An aspartate that follows two tyrosines along a strand is the most distinctive residue of this site, a negative charge among aromatic and aliphatic side chains. The target is the FAD-binding FR-type domain of the dihydroorotate dehydrogenase B (NAD(+)) electron transfer subunit homolog from Aquifex aeolicus, and the binder is a 125-residue nanobody.

Target sequence: LAELNAEVLENTYISGNLYRLTLRIPDKILKQIEPGHFAMIKPSDTYDPMGRRAFAVADIEEHKAVFYYDVYGKGTYLLSKRKPGERLKTFLPLGKRLFS

Starting design: EVQLVESGGGLVQAGGSLRLFCAASGFTSPIIVMAWLRQAPGKRREWVAYIFGKRMTYYADSVRDRFTISRDNAKNTVSLQMNSLKPEDTAIYFCAASRGAGGMQFLSEDFYKHWGQGTQVTVSS

Computed backbone of the complex, before any changes:
């Protein structure tokens, strides 16, 4: 478990209300990610007490992790406004298994 | 029109293997989550396996180490290799898909907007 100020590499609209978020993650943390792990990402510093939200890791590539999310409320709306080069407070990895 | 079509079901003796396939067509954007669920007679539908993105896979405890989900993005197909089958694996197996993945919502049936008709798997003793 590590807390990061993870750089946004991509935050791209896909279709409907779906976005793809790519964060730069140190390789030593990427090596710890297993199936069932997720990140807690704080969407913005501009809304207090906006909490962190859980996002499952969808893919891992060299130096980065990929997430998908839907915009459905204020938290995910704020997340969708983050641009490449911004940094997000992120806890990763969390969890050892998904609900069965 | 979006379609999911399952195949590969059938009758098999306990200890045997089957491979299920799900072909997706009519999608205009990437499918982010594909899943297999199953429904045994008289039981609620239950989660079996998910594949998230390209290779992040998740399994129900009851099938871990026996079943493998995999995906061929070039052919827009997902498969479920089922080994060491037991009579309690007898069920209708459904393929499901969704484009969304906000948080952990993909564990809920309501998250999946697209479903196949199901393929019967019967495991005899």
């Amino acid at each position: 478990l590590a807390e990061l100020n993870a750089e946004v590499l991509e935050n791209t609209y896909i279709s409907g209300n779906l976005y793809r978020l790519t964060l730069r993650i140190p390789d030593k943390i990427l090596k710890q990610i297993e199936p069932g792990h997720f990140a807690m990402i704080k969407p913005s510093d501009t809304y207090d007490p906006m909490g962190r939200r859980a996002f499952a890791v969808a893919d891992i590539e060299e130096h980065k992790a990929v997430f998908y999310y839907d915009v459905y409320g204020k938290g995910t709306y704020l997340l969708s406004k983050r641009k490449p080069g911004e940094r997000l407070k992120t806890f990763l990895p969390l969890g050892k298994r998904l609900f069965s | 029109e979006v379609q999911l079509v399952e195949s590969g079901g059938g009758l098999v003796q306990a200890g045997g293997s089957l491979r299920l396939f799900c072909a997706a067509s009519g999608f205009t954007s990437p499918i982010i989550v594909m899943a297999w669920l199953r429904q045994a007679p008289g039981k609620r539908r239950e989660w079996v396996a998910y594949i998230f993105g390209k290779r992040m896979t998740y399994y129900a405890d009851s099938v871990r180490d026996r079943f493998t989900i995999s995906r061929d993005n070039a052919k827009n197909t997902v498969s479920l290799q089922m080994n060491s089958l037991k009579p309690e694996d007898t069920a209708i197996y459904f393929c499901a898909a969704s484009r969304g993945a906000g948080g952990m919502q993909f564990l809920s049936e309501d998250f999946y907007k697209h479903w196949g008709q199901g393929t019967q798997v019967t495991v005899s003793s």

All structures and binding effects here are computed predictions, and none has been measured. Residues are numbered sequentially along each chain, not by an antibody convention. Every swap is in the binder.

The first variant carries p.Met56Trp in CDR2. The starting design cannot be placed reliably on the target, so the methionine has no assigned partners. This variant ranks lower than the start. Its placement is also uncertain, leaving no contacts to explain the drop.

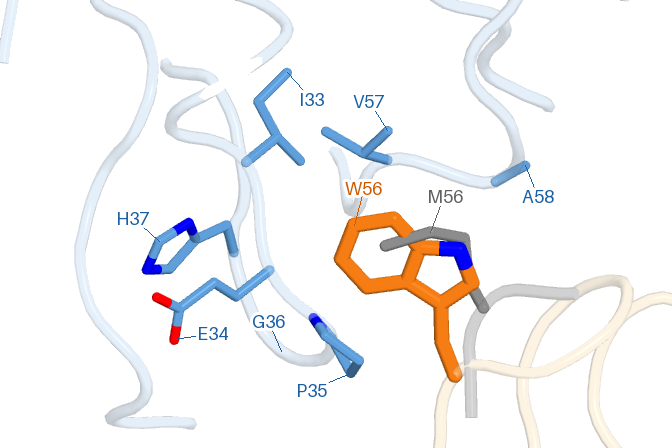
The p.Met56Trp swap, with the old side chain in gray, the new one in orange and target residues, including Pro35, Val57 and Ala58, in blue. Dashes in these pictures mark polar contacts in a single prediction; the text counts only contacts that most of the models share.

In CDR1, p.Ser29Met replaces a small polar residue, whose partners are likewise unknown, with a long nonpolar one. The ranking hardly moves, and the binding mode stays unresolved.

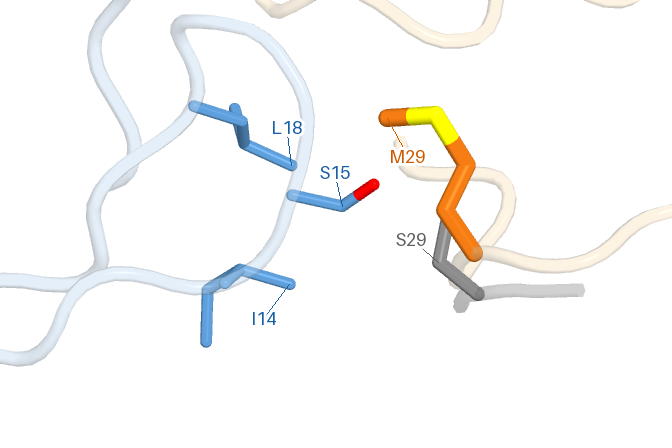
The p.Ser29Met swap with target Ile14, Ser15 and Leu18.

At the same serine, p.Ser29Thr keeps the hydroxyl and adds a methyl group. It ranks about level with the start, again without a dependable pose.

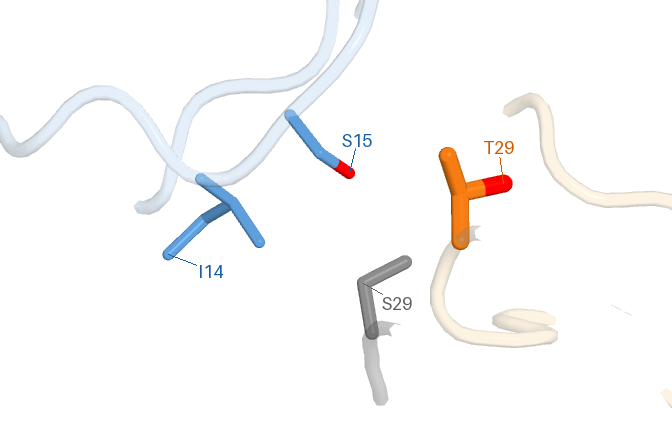
The p.Ser29Thr swap with target Ile14 and Ser15.

The next variant combines p.Phe52Arg and p.Gly53Asp in CDR2 with p.Arg99Ile in CDR3, all at positions without established contacts. It ranks lower, so the start remains the best design so far. The pose is still uncertain, and the loss cannot be assigned to any one swap.

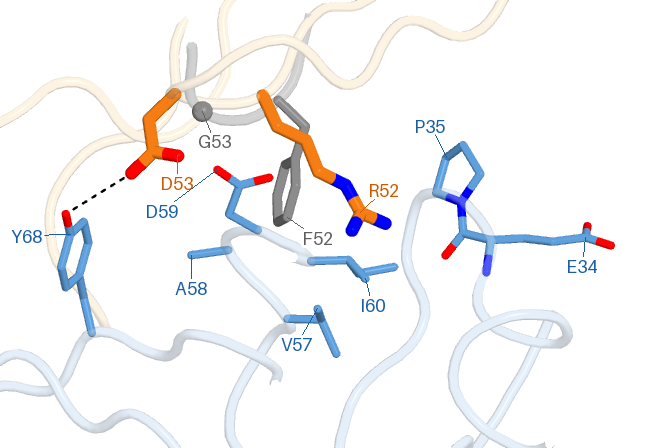
The p.Phe52Arg and p.Gly53Asp swaps, with the old binder laid onto the new pose near target Val57, Ala58, Asp59 and Tyr68.

In CDR3, p.Leu107Glu puts an acid in place of a leucine with no known partners. The variant ranks far higher and becomes the best design so far. The nanobody now has a defined pose, yet its Glu107 makes no lasting contact with the target. A charged side chain may suit an exposed position or favor a useful loop shape, but the contacts do not explain the gain.

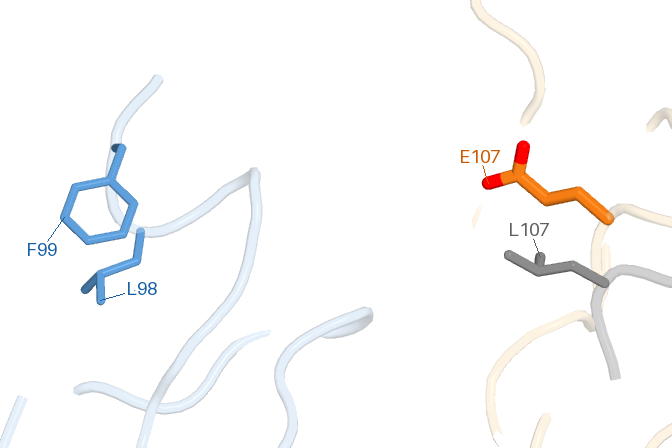
The p.Leu107Glu swap with target Leu98 and Phe99.

On that background, p.Phe52Asn removes a CDR2 ring that rests against target Ala56, Val57 and Ala58. The result ranks far lower, and the binder can no longer be placed with confidence. A short polar amide is probably a poor cover for this nonpolar patch.

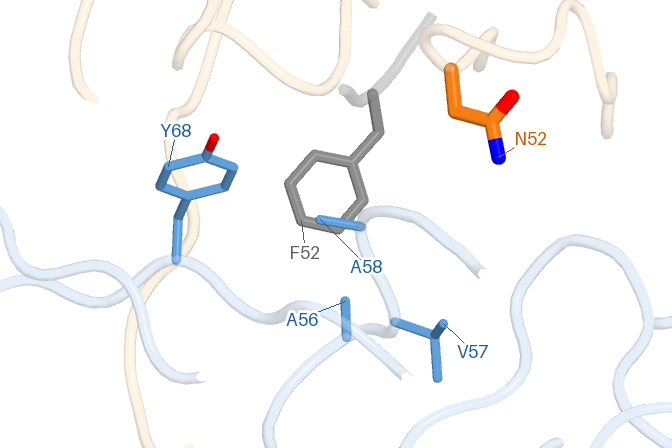
The p.Phe52Asn swap with target Ala56, Val57, Ala58 and Tyr68.

The swap p.Lys54Tyr replaces a CDR2 lysine that lies against target Asp59 and forms a salt bridge with target Glu61. This one ranks lower. The tyrosine finds no stable partner, which suggests that a charge pair is given up with nothing in return.

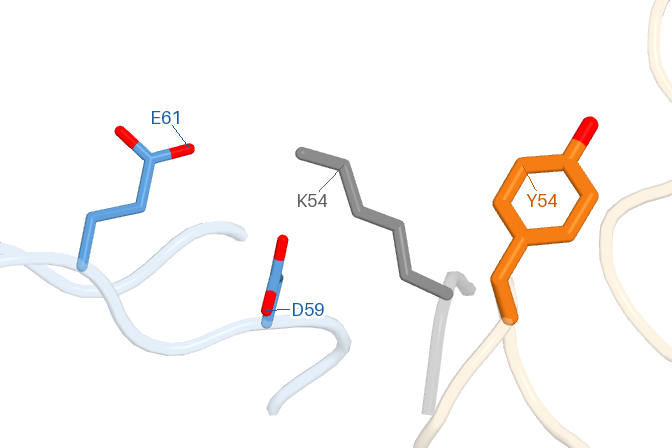
The p.Lys54Tyr swap with target Asp59 and Glu61.

With p.Phe52Ile, the ring over target Ala56, Val57 and Ala58 gives way to a branched aliphatic side chain. The variant ranks lower. Isoleucine reaches only Ala58 and the pose shifts: binder Lys54 loses target Asp59 and Glu61, and binder Met56 loses target Pro35. Hydrophobicity alone seems insufficient without the ring's breadth.

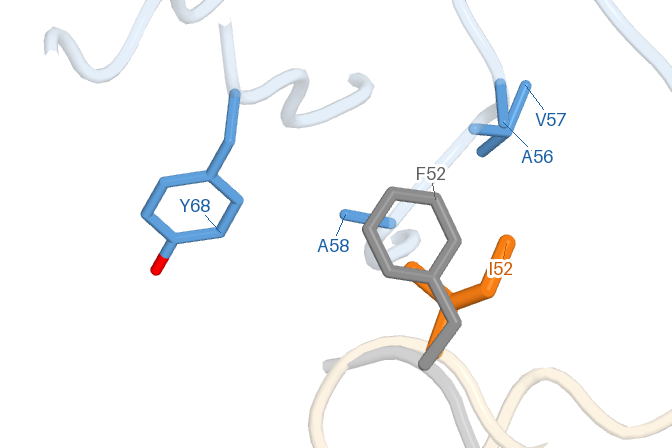
The p.Phe52Ile swap with target Ala56, Val57, Ala58 and Tyr68.

In CDR3, p.Ala101Val enlarges an alanine that touches target Tyr68 and Tyr69 and makes a backbone hydrogen bond to target Asp70. It ranks higher and is carried forward. Valine keeps all of these contacts, although binder Phe106 leaves target Ala56. The added methyl groups probably fill the space beside the tyrosines more snugly.

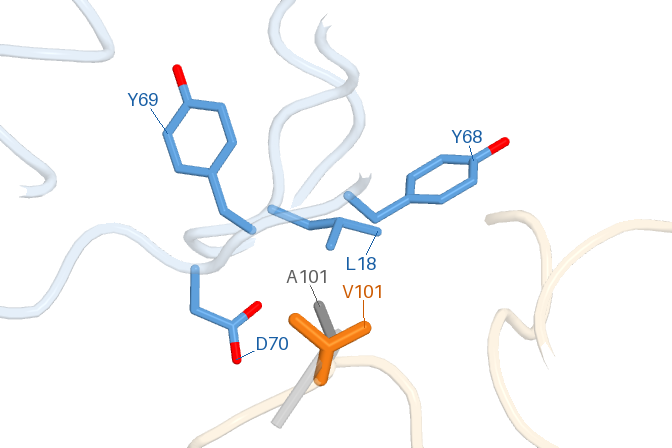
The p.Ala101Val swap with target Leu18, Tyr68, Tyr69 and Asp70.

Next, p.Tyr58Val shortens a CDR2 residue that only grazes target Pro35 and Lys96. Ranking higher, this variant takes over as the best design so far. The valine settles against Pro35, binder Phe52 gains target Tyr68, and binder Arg55 hydrogen-bonds to the backbone of target Ile60. The smaller side chain may let the whole loop seat more closely.

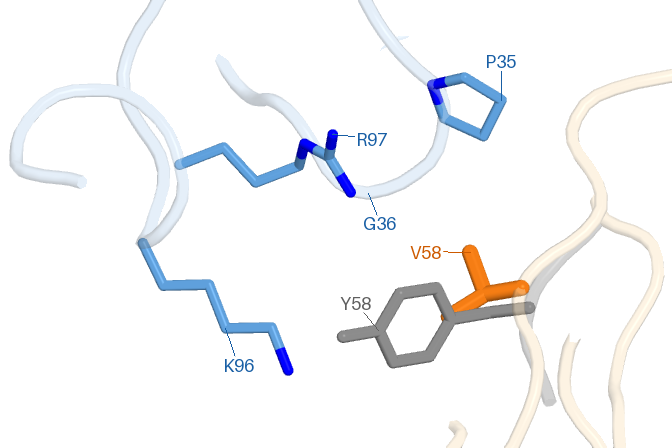
The p.Tyr58Val swap with target Pro35, Gly36, Lys96 and Arg97.

The CDR1 swap p.Pro30Val alters a proline that leans on target Ile14. The rank is essentially unchanged, and the proline stays. Valine makes the same contact, while binder Ile32 loses target Leu18. Either compact nonpolar residue appears to serve.

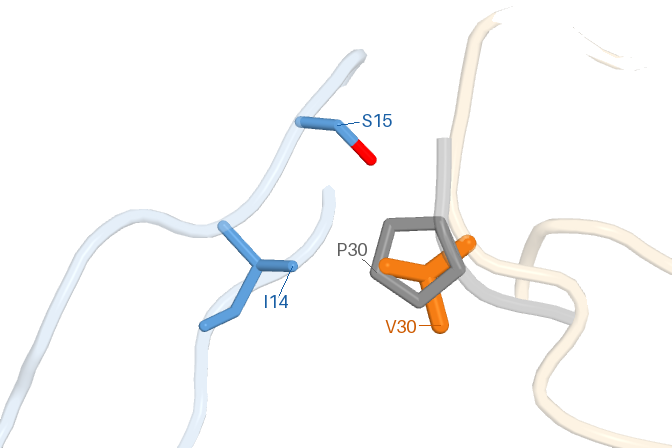
The p.Pro30Val swap with target Ile14 and Ser15.

Another variant joins p.Phe52Ile, p.Gly100Asp and p.Val101Ile. Beforehand, the phenylalanine covers target Ala56 to Ala58 and Tyr68, the glycine brushes target Leu18 and Asp70, and the valine meets target Tyr68 and Tyr69 while its backbone bonds to Asp70. The combination ranks far lower.

Binder Ile52 keeps only target Ala58, binder Ile101 keeps only target Tyr68, and binder Asp100 sits close to the like charge of target Asp70. New packing by binder Met104 on target Phe38 and Ala54, and by binder Phe106 on target Ala56, does not compensate. Repulsion, lost packing and the missing hydrogen bond may all contribute, though only p.Phe52Ile has been shown to cost something alone.

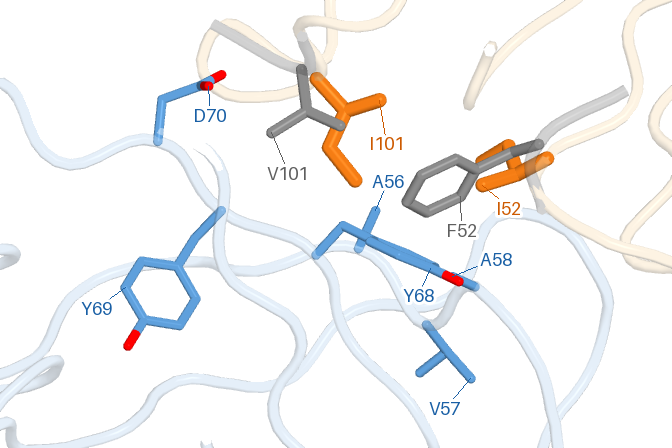
The p.Phe52Ile and p.Val101Ile swaps with target Ala56 to Ala58 and Tyr68 to Asp70.

Within CDR3, p.Arg99Leu, p.Gly100Ser and p.Gly102Leu come together. Binder Arg99 skims target Leu18, binder Gly100 lightly touches target Leu18 and Asp70, and binder Gly102 makes a backbone hydrogen bond to that aspartate. The variant ranks higher, and all three swaps are kept.

Binder Ser100 now hydrogen-bonds to target Asp70, and binder Leu102 retains the backbone bond while lying against target Asp70 and Tyr72. Binder Leu99 remains peripheral, and binder Met104 gains target Ala54. A neutral donor for the carboxylate and extra nonpolar cover are both plausible reasons, but their shares cannot be separated.

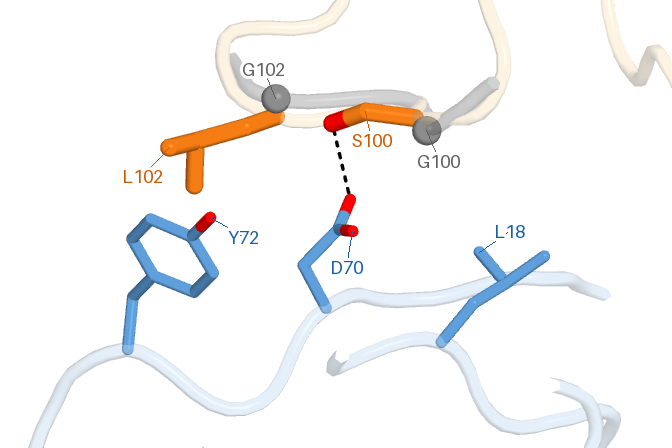
The p.Gly102Leu and p.Gly100Ser swaps with target Leu18, Asp70 and Tyr72.

With p.Leu102Phe, a ring replaces the leucine lying against target Asp70 and Tyr72. The two designs rank about equally, so leucine is retained. Phenylalanine reproduces both the packing and the backbone bond, and its extra size apparently adds little.

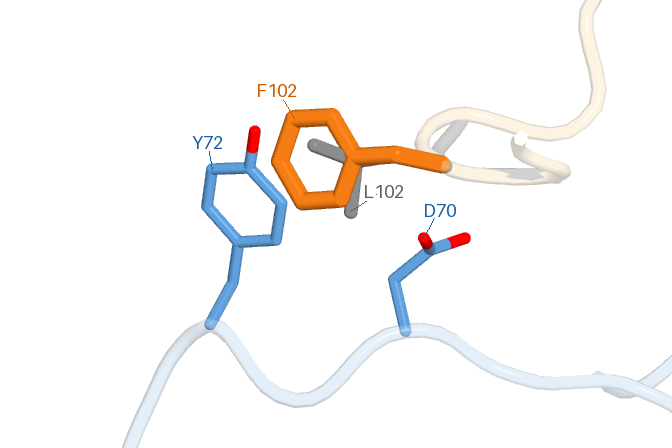
The p.Leu102Phe swap with target Asp70 and Tyr72.

The swap p.Leu99Ile moves the branch point of a side chain that scarcely reaches target Leu18. It leaves the ranking about where it was and is not adopted. Isoleucine is just as marginal, which probably explains why its shape matters little.

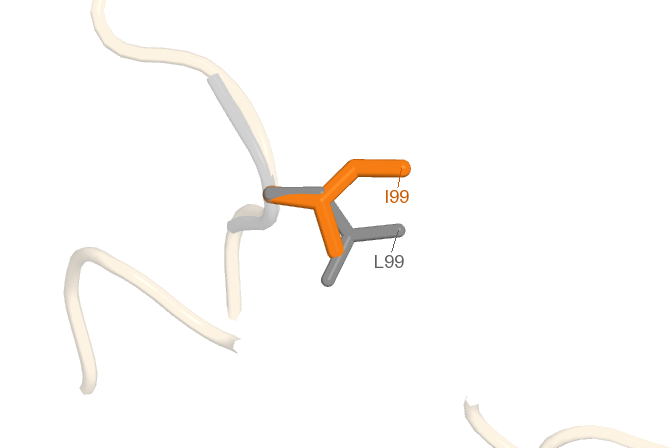
The p.Leu99Ile swap, with no target residue near enough to draw.

Further along CDR3, p.Met104Phe changes a methionine stretched across target Ala54, Phe55 and Ala56. No clear change in rank follows, and methionine stays. The ring holds Phe55 and Ala56 but not Ala54, so this surface seems to accept either large hydrophobic residue.

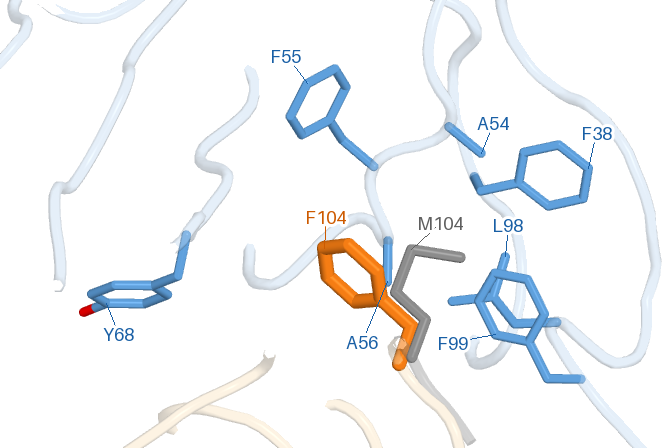
The p.Met104Phe swap with target residues including Phe38, Ala54, Phe55 and Ala56.

Back in CDR2, p.Lys54Asn replaces a lysine that, in the best design so far, only brushes target Ala58 and Asp59. The variant ranks about the same and is set aside. Asparagine has no persistent contact. Tyrosine ranked lower here when the lysine still paired with target Glu61, and without that salt bridge there is probably less to lose.

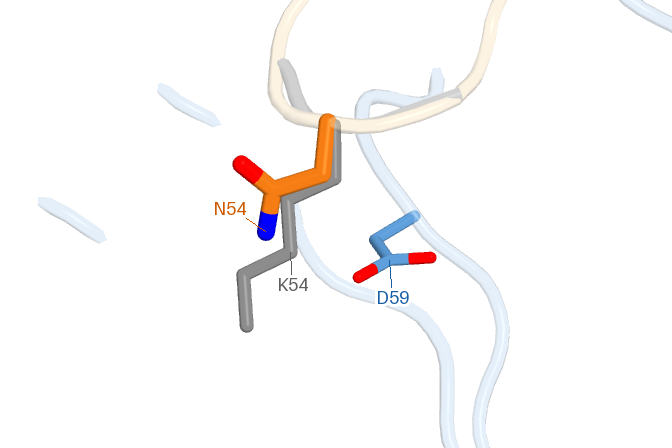
The p.Lys54Asn swap with target Asp59.

The best design overall carries p.Tyr58Val, p.Arg99Leu, p.Gly100Ser, p.Ala101Val, p.Gly102Leu and p.Leu107Glu. It ranks far higher than the start, and its interface is predicted with confidence.

Final design: EVQLVESGGGLVQAGGSLRLFCAASGFTSPIIVMAWLRQAPGKRREWVAYIFGKRMTVYADSVRDRFTISRDNAKNTVSLQMNSLKPEDTAIYFCAASLSVLGMQFESEDFYKHWGQGTQVTVSS

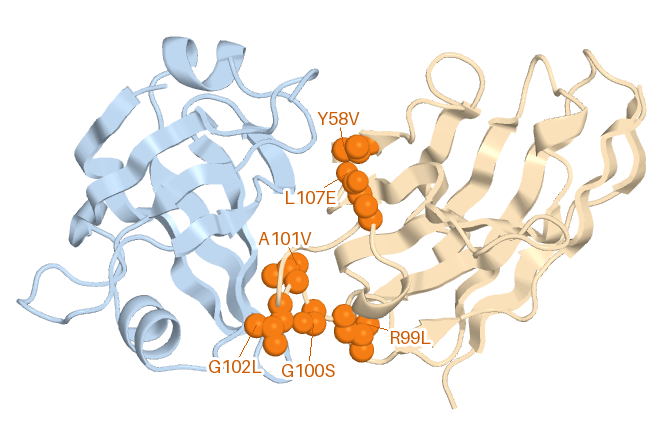
The whole final complex, with the target in pale blue, the binder in pale orange and side chains that differ from the start as orange spheres.

The predictions favor a binder that covers the target's nonpolar strand surfaces and offers hydrogen bonds to its Asp70. In CDR3, that means a small neutral donor such as serine at 100, valine at 101 against target Tyr68 and Tyr69, and leucine or phenylalanine at 102 beside target Tyr72, with the backbones of both 101 and 102 bonding to the aspartate. Methionine or phenylalanine suits binder position 104, which shares target Ala56 with binder Phe106. Glutamate is strongly preferred to leucine at binder position 107, despite having no steady partner.

In CDR2, the predictions favor phenylalanine at 52 over target Ala56 to Ala58 and Tyr68, methionine rather than tryptophan at 56, and a compact valine at 58 against target Pro35. Binder Arg55 adds a salt bridge to target Asp59. In CDR1, Ser29 hydrogen-bonds to target Ser15, while nonpolar residues at 30 and 32 cover target Ile14, Leu18 and Tyr68. The changes to avoid are a smaller or polar residue at binder position 52, tyrosine at 54 or 58 and, more tentatively, an acid at 100 facing target Asp70.